Interviewer: A tryptophan stands out at this site, a broad ring in a helix of the target, a barstar (barnase inhibitor) domain-containing protein from Actinomycetes.

The target sequence is: MARTLLFDASELPPGGWDRLDWLLLRESHVHRCADGPTLDSAVAKLERLDYKVVRLAAGSWRDGSDMHAALANALDFPGYYGRTLDALNDVLWDVAGYAYGSDPTTTGTVLALDGFERFAAGEPGTADAFLDIFASRARTALVMGHPMLCLVESRTEFPPVGATPVLRWP

The starting minibinder is: SKKRKEVLDFFKKLKKVKDPEKREELLQEGLEEFEDNKLFVNAAKSYKFFASFYGPEKGDEILEILIEEIEKIENN

In silico complex, binder last:
């Protein structure tokens, strides 16, 4: 079965512009979902578009150490992973290139973070740095044909999540 | 590699061509020249998608990003 392709016109539904990944990528690689049901709906739609979705309970992260451990496990980071923001930037480059954590047979990669608001409130600098690093690596990935999206659950616009667009759903 | 530098030089050249018809002609020449180069094909598809659906200003943004990101790949 052929995977859904981001840029193949034969993958366009009638009407064109309601495909969720195009709507998201037009605006940002990082998006805020106001609640759990909104995140659930986005994940389901992206899974139907053949994205690999890695979903994590970010609300359970006590600090940046928990974030690094969760990401390393979920994205199969190598054992030498240094668990610093510099190391994260390097491994996300590898994920963008399909070395590990991502799957070239899928449309792309989605990282979905439940409860991110709680983590960001406790670790605002680390949360902001993570989102910036992800967005930077996702820019490279998209230009190289690998769409990468990060969806965070956060009820407020003023946590240290930054200028992340609000995901609107019917 | 030398092939990656040729790809980078192509997109720099493409960015300088402001006439939409001439830019499209050049892009088609590149797709023929680099048809077996995955980096080029993926970058070209990204450019065409955003330029076609979101207009020439977004297309120029994508070209700038392409050049920056390909330079990062070449230097790493």
């Amino acid at each position: 079965m052929a995977r859904t392709l981001l840029f193949d016109a034969s993958e366009l539904p009638p009407g064109g512009w309601d495909r969720l990944d195009w709507l998201l990528l037009r605006e940002s690689h990082v998006h805020r979902c106001a609640d759990g049901p909104t995140l659930d709906s986005a994940v389901a739609k992206l899974e139907r578009l053949d994205y690999k979705v890695v979903r994590l309970a970010a609300g359970s992260w006590r600090d940046g150490s928990d974030m690094h451990a969760a990401l390393a496990n979920a994205l199969d980071f190598p054992g030498y992973y240094g668990r610093t923001l510099d190391a994260l930037n390097d491994v996300l480059w590898d994920v963008a290139g399909y070395a590990y954590g991502s799957d070239p047979t899928t449309t792309g990669t989605v990282l979905a973070l439940d409860g991110f608001e709680r983590f960001a409130a406790g670790e605002p600098g680390t949360a902001d740095a993570f989102l910036d690093i992800f967005a930077s690596r996702a820019r490279t990935a998209l230009v190289m044909g690998h769409p990468m999206l990060c969806l965070v659950e956060s009820r407020t616009e003023f946590p240290p999540v930054g200028a992340t667009p609000v995901l609107r759903w019917p | 590699s030398k092939k990656r530098k040729e790809v980078l030089d192509f997109f720099k050249k493409l960015k300088k061509v402001k006439d939409p018809e001439k830019r499209e002609e050049l892009l088609q020449e590149g797709l023929e020249e680099f048809e077996d180069n995955k980096l080029f094909v993926n970058a070209a598809k990204s450019y065409k998608f955003f330029a076609s659906f979101y207009g020439p200003e977004k297309g120029d943004e994508i070209l700038e990003i392409l050049i920056e990101e390909i330079e990062k790949i070449e230097n790493n």

How do they meet?

Designer: The binder's Ile73 lies against that ring, the target's Trp93. Binder helix 4 also reaches the target's Thr140 and Val143, while helix 3 covers its Phe7 and Trp22. All structures and outcomes here are computer predictions, untested by experiment.

Interviewer: What happens when the binder's Phe50 goes to Tyr in helix 3, and its terminal Asn76 to His?

Designer: The modelled interaction gets stronger. The binder shifts, and ring 50 leaves the target's Phe7 for Leu25, hydrogen-bonding to its backbone. His76 meets the target's Trp93, which Asn did not. Either change could be responsible, and this variant becomes the template for further changes.

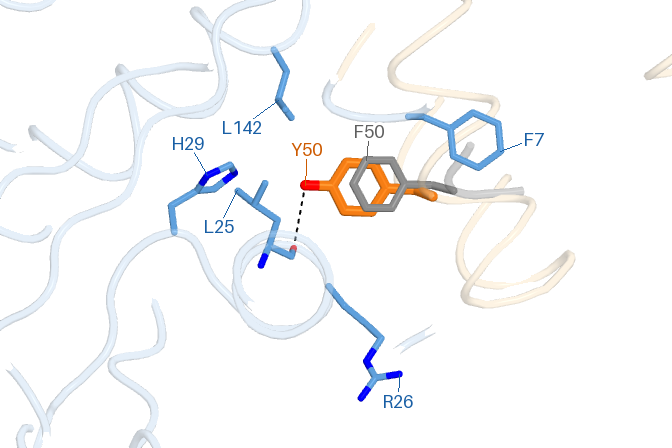
Phe50 to Tyr near the target's Phe7 and Leu25, with the old side chain gray, the new orange and target residues blue. Here and below, any dashes link polar atoms that lie close in one sampled model; the description keeps to bonds found in a majority of the models.

Interviewer: And Ile70 to Trp in helix 4, with His76 to Leu?

Designer: This is predicted to weaken binding greatly. Ile70 touched the target's Val143 and His76 its Trp93, but now the binder cannot be placed reliably. Tryptophan may be too bulky here.

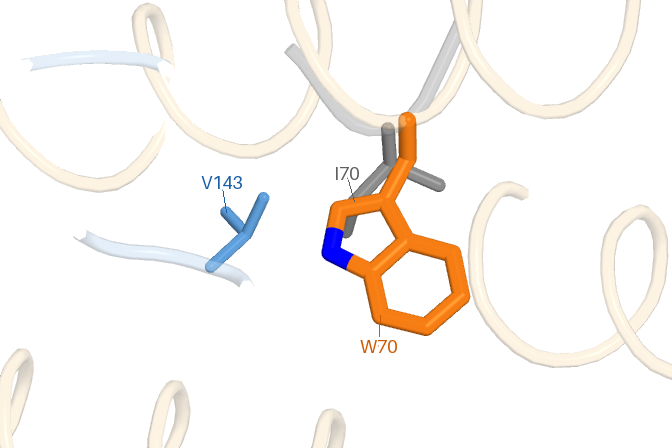
Ile70 to Trp, overlaid on the template's pose, beside the target's Val143.

Interviewer: What about Ser46 to Asn, in helix 3?

Designer: The modelled interaction gets much weaker. Serine hydrogen-bonded to the backbone of the target's Leu142. With asparagine no dependable arrangement emerges, perhaps because space is tight.

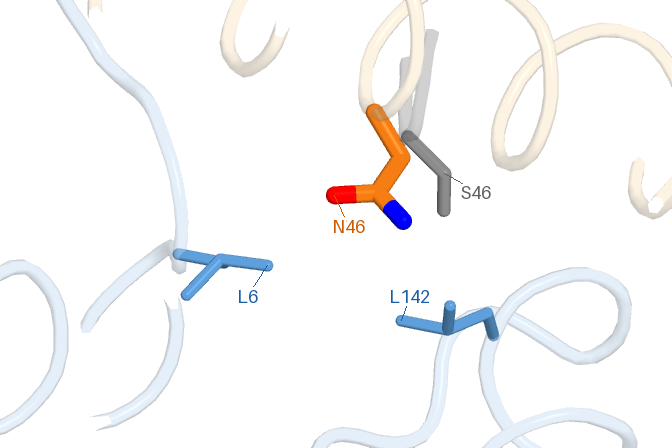
Ser46 to Asn, overlaid on the template's pose, near the target's Leu6 and Leu142.

Interviewer: Suppose Ser46 to Asn comes with Phe49 to Arg and Ser52 to His, along that helix?

Designer: Predicted binding again falls sharply, with the placement uncertain. Phe49 lay against the target's Phe7 and Trp22, while Ser52 had no regular partner. Asn46 alone does comparable damage, so the others cannot be judged.

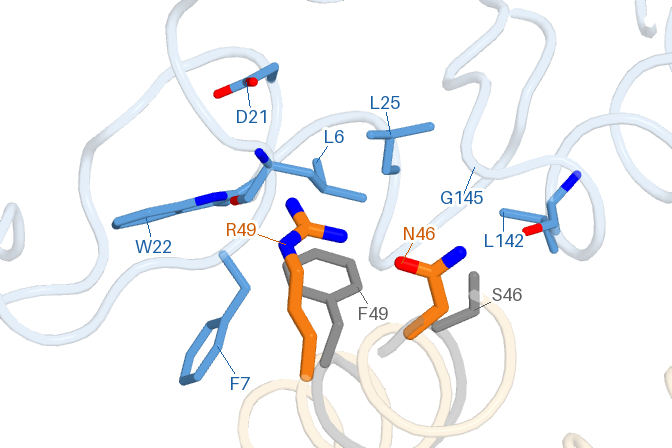
Phe49 to Arg and Ser46 to Asn, overlaid on the template's pose, near the target's Trp22 and Leu142.

Interviewer: How does Ile65 to Tyr fare, in helix 4?

Designer: It is predicted to strengthen binding greatly. Isoleucine reached only the target's Arg139. Tyrosine keeps that contact, hydrogen-bonds to its backbone and extends to Val143 and Trp169, so the ring probably fills unused space. The binder shifts, losing Ser46's hydrogen bond but bringing Phe49, Tyr50 and Phe53 against the target's Arg26. This is the new template.

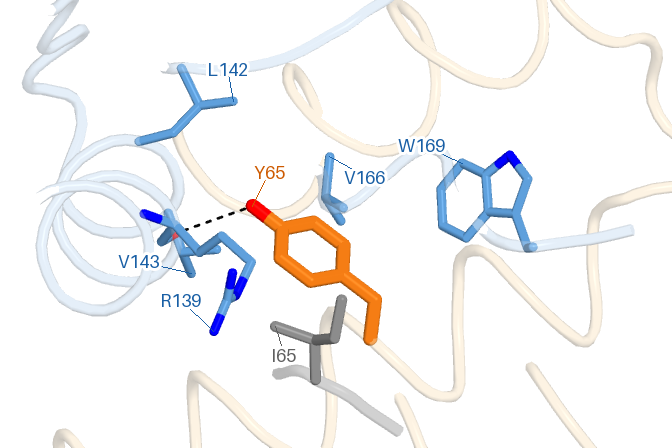
Ile65 to Tyr among the target's Arg139, Val143 and Trp169.

Interviewer: In helix 2, what of Gln28 to Trp and Leu31 to Met?

Designer: The modelled interaction is essentially unchanged. Neither position holds a lasting contact before or after. A shift brings the binder's Tyr54 and Ile62 to the target's Val166, without evident benefit, and the template stays.

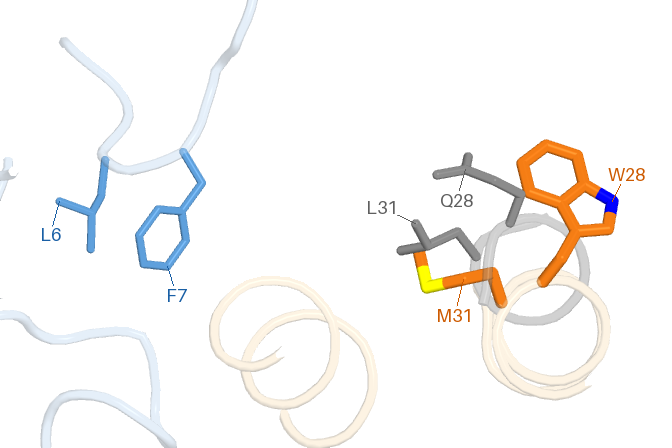
Gln28 to Trp and Leu31 to Met, with the target's Leu6 and Phe7.

Interviewer: Take Lys22 to Arg in helix 2, with Ser46 to Thr and Phe53 to Tyr in helix 3.

Designer: Together they make the modelled interaction stronger. Thr46 rests against the target's Leu142, which serine only grazed, plausibly thanks to its extra methyl. Ring 53 keeps the target's Arg26 but leaves Trp17, and position 22 stays off the interface. The credit cannot be divided, and all three enter the template.

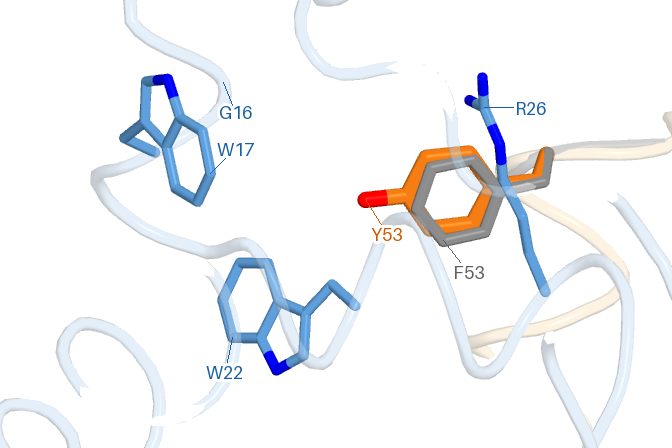
Phe53 to Tyr near the target's Trp17 and Arg26.

Interviewer: What if Tyr65 goes back to Ile?

Designer: The reversal is predicted to weaken binding. Isoleucine still touches the target's Arg139, but loses the backbone bond and Val143. New hydrogen bonds from the binder's Glu69 and His76 apparently do not compensate.

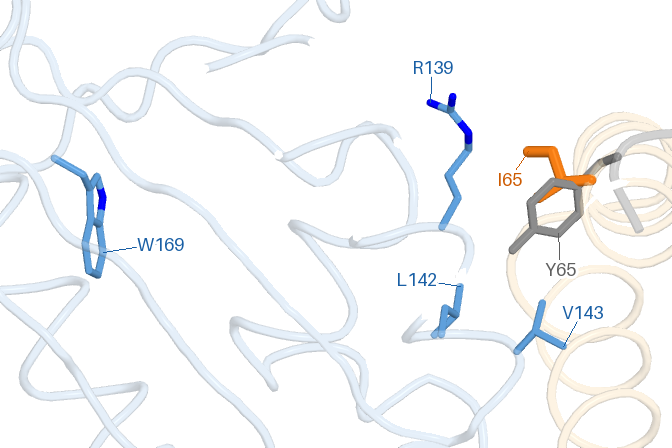
Tyr65 to Ile beside the target's Arg139 and Val143.

Interviewer: And Glu61 to Gln, in helix 4?

Designer: Predicted binding holds about level, so Glu61 stays. Glutamine gives up glutamate's contact with the target's Trp169, suggesting that neither this contact nor the charge matters much.

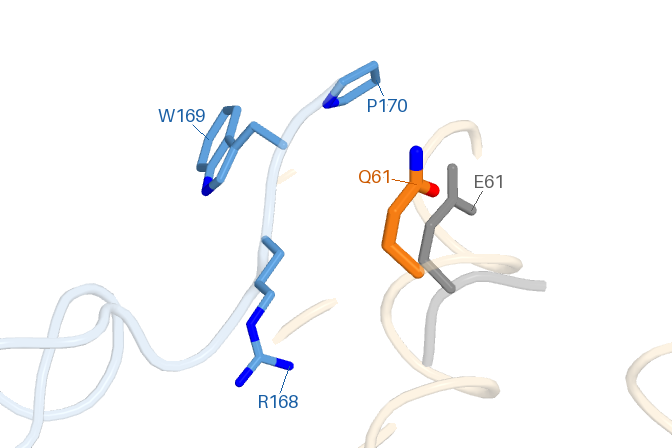
Glu61 to Gln near the target's Trp169.

Interviewer: Consider Tyr54 to His in helix 3, Glu69 to Trp in helix 4, and His76 to Trp.

Designer: The modelled interaction becomes far weaker. His54 trades the target's Arg26 backbone and Leu167 for Val166. Trp76 spreads further around the target's Trp93, but Trp69 loses glutamate's hydrogen bond to Thr140. The binder's Tyr65 also loses its hold, possibly crowded by Trp69 one turn away.

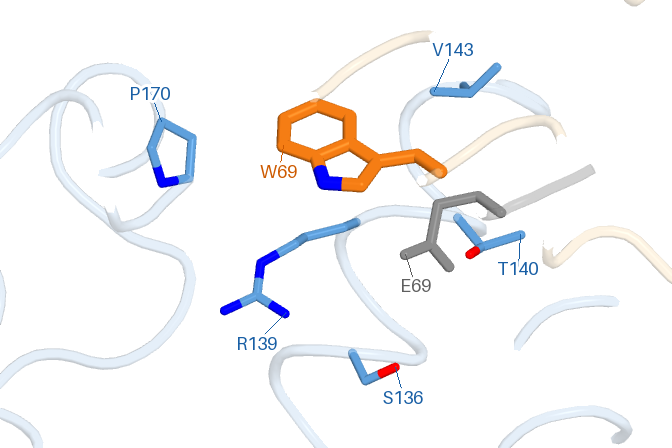
Glu69 to Trp near the target's Arg139, Thr140 and Val143.

Interviewer: How about Tyr54 to Lys, Glu57 to Asp in the following loop, and His76 to Asn?

Designer: These leave predicted binding much as it was, and none is kept. Lys54 merely brushes the target's Arg26, losing the backbone bond and Leu167, so those contacts look dispensable. Asn76 still meets the target's Trp93, and position 57 remains unengaged.

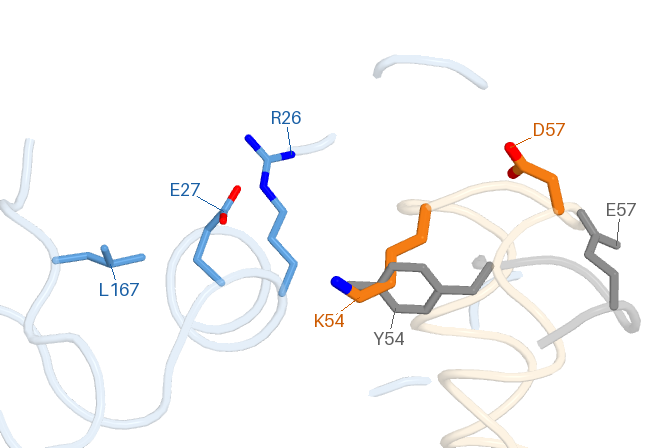
Tyr54 to Lys and Glu57 to Asp, with the target's Arg26 and Leu167.

Interviewer: Then Glu35 to Lys in a loop, Tyr65 to Ile, and His76 to Asp?

Designer: The combination is predicted to weaken binding severely. Ile65 again retains only the target's Arg139, and the binder's Phe49 and Tyr50 slide from the target's Arg26 toward Phe7. Asp76 keeps the target's Trp93 and position 35 touches nothing consistently, so their contacts don't explain why the drop exceeds that of Ile65 alone.

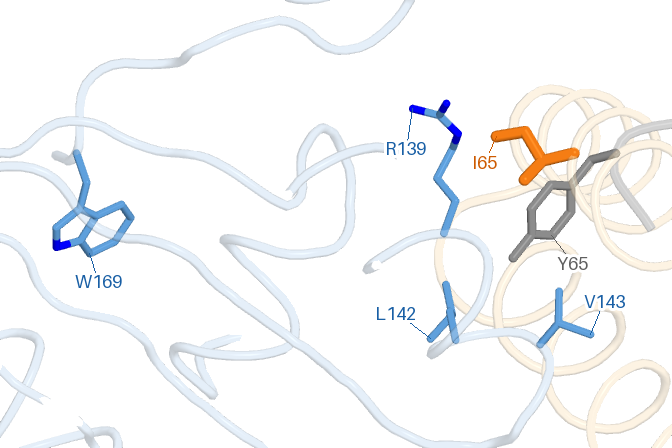
Tyr65 to Ile with the target's Arg139, Leu142 and Val143.

Interviewer: What comes of Tyr54 to Lys, Tyr65 to Phe and Ile70 to Leu?

Designer: The modelled interaction hardly moves, and the template stands. Lys54 disengages, while Leu70 sits more fully against the target's Val143. Phe65 covers the target's Arg139 and Val143 without the hydrogen bond, suggesting that the ring matters more than the hydroxyl.

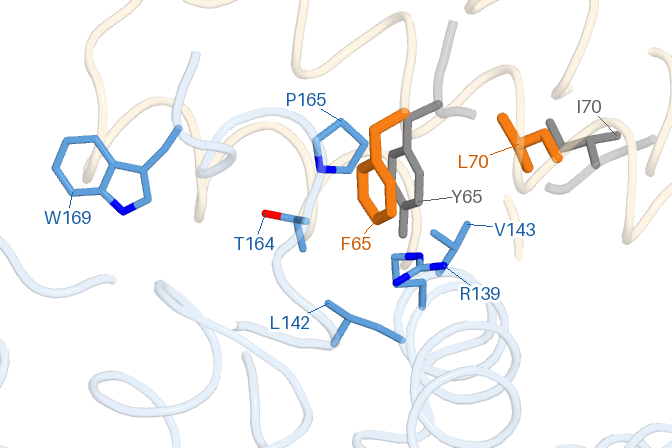
Tyr65 to Phe and Ile70 to Leu around the target's Arg139 and Val143.

Interviewer: And Tyr65 to Phe with Asn42 to Ile, in helix 3?

Designer: Here the modelled interaction gets much weaker, with no trustworthy placement. Asn42 touched the target's Met144 and Gly145 and hydrogen-bonded to the Met144 backbone, which isoleucine's side chain cannot do. Since Phe65 was tolerated in other company, Ile42 is the likelier cause.

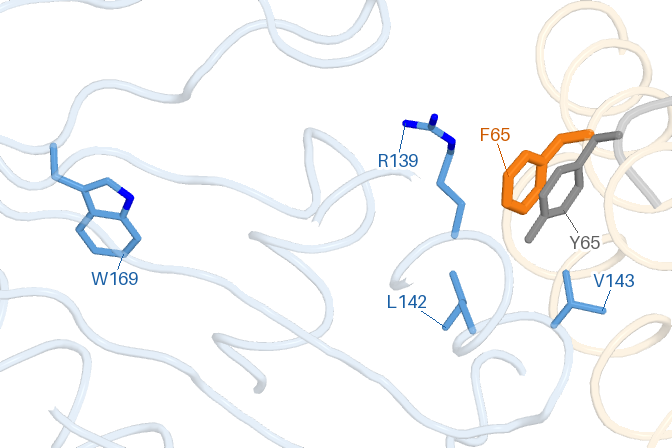
Tyr65 to Phe near the target's Arg139 and Val143.

Interviewer: What about Tyr54 to Phe with Tyr65 to Asp?

Designer: The pair is predicted to weaken binding. Asp65 forms a salt bridge with the target's Arg139 but leaves Val143, and charge seems a poor substitute for the ring. The binder shifts, with Phe54 losing its backbone bond and lying against the target's Trp17, Trp22 and Arg26.

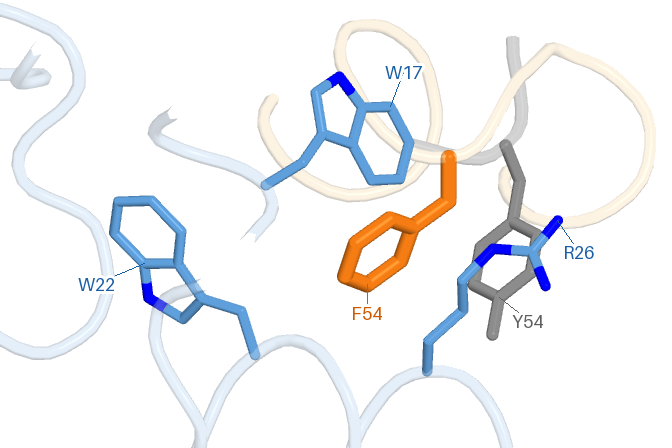
Tyr54 to Phe, with the old binder overlaid on the new pose, by the target's Trp17, Trp22 and Arg26.

Interviewer: Suppose Phe49 goes to Glu, Tyr50 to Met and Glu61 to Val?

Designer: The modelled interaction weakens drastically. Glu49 pairs with the target's Arg19 and keeps Trp22, but abandons Leu25 and Arg26. Met50 reaches only the target's Trp22, where tyrosine spanned Leu25, Arg26, Leu142, Val166 and Leu167. Val61 moves from the target's Trp169 to Val166 and Leu167. Losing both rings probably costs most.

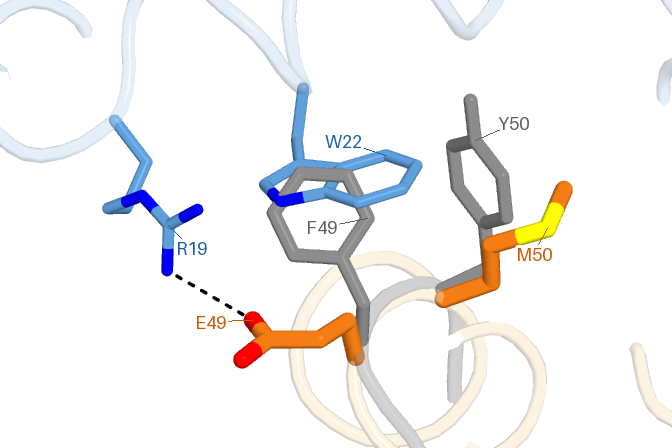
Tyr50 to Met and Phe49 to Glu, with the old binder overlaid on the new pose, near the target's Arg19 and Trp22.

Interviewer: And Tyr50 to Phe with Tyr53 to Phe?

Designer: Predicted binding stays about the same, so both tyrosines remain. Phe50 loses the bond to the target's Leu25 but keeps Arg26 and Leu142, while Phe53 keeps Arg26 and regains Trp17. The hydroxyls appear optional.

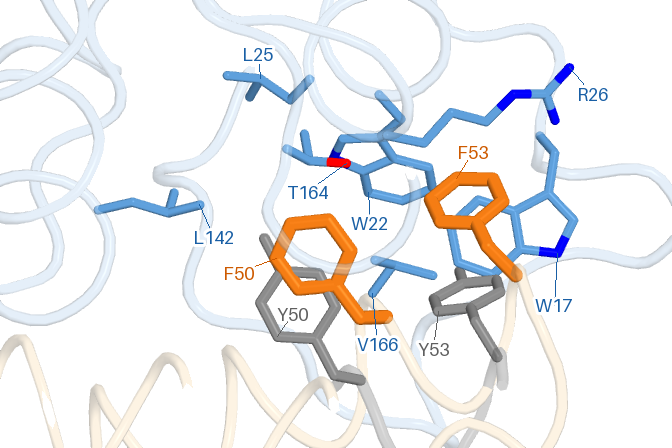
Tyr50 to Phe and Tyr53 to Phe near the target's Trp17, Leu25 and Arg26.

Interviewer: Which design comes out best, and what does this target want?

Designer: The best carries Arg22, Thr46, Tyr50, Tyr53, Tyr65 and His76, and its modelled interaction is far stronger than the start's, with a confidently predicted interface.

Its sequence is: SKKRKEVLDFFKKLKKVKDPERREELLQEGLEEFEDNKLFVNAAKTYKFYASYYGPEKGDEILEYLIEEIEKIENH

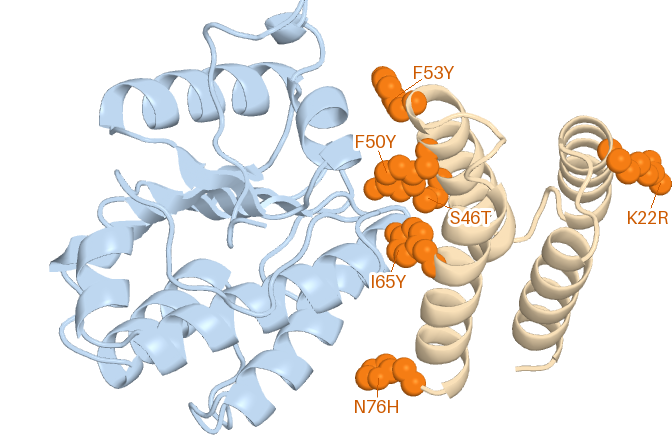
The final complex, with the target pale blue, the binder pale orange and side chains differing from the start as orange spheres.

The predictions most clearly favor an aromatic ring at binder position 65, over the target's Arg139 and Val143. They also favor rings at 49, 50 and 53 around the target's Arg26, though that evidence comes from combined changes.

On the binder, they support a small Ser or Thr at 46 beside the target's Leu142, Asn42 bonding to the target's Met144 backbone, and Glu69 bonding to its Thr140. Binder positions 54, 61 and 76 allow some variety. The predictions argue against Asn46 and Ile65 and, less directly, against Ile42, tryptophan at 69 or 70, and exchanging the rings at 49 or 65 for salt bridges.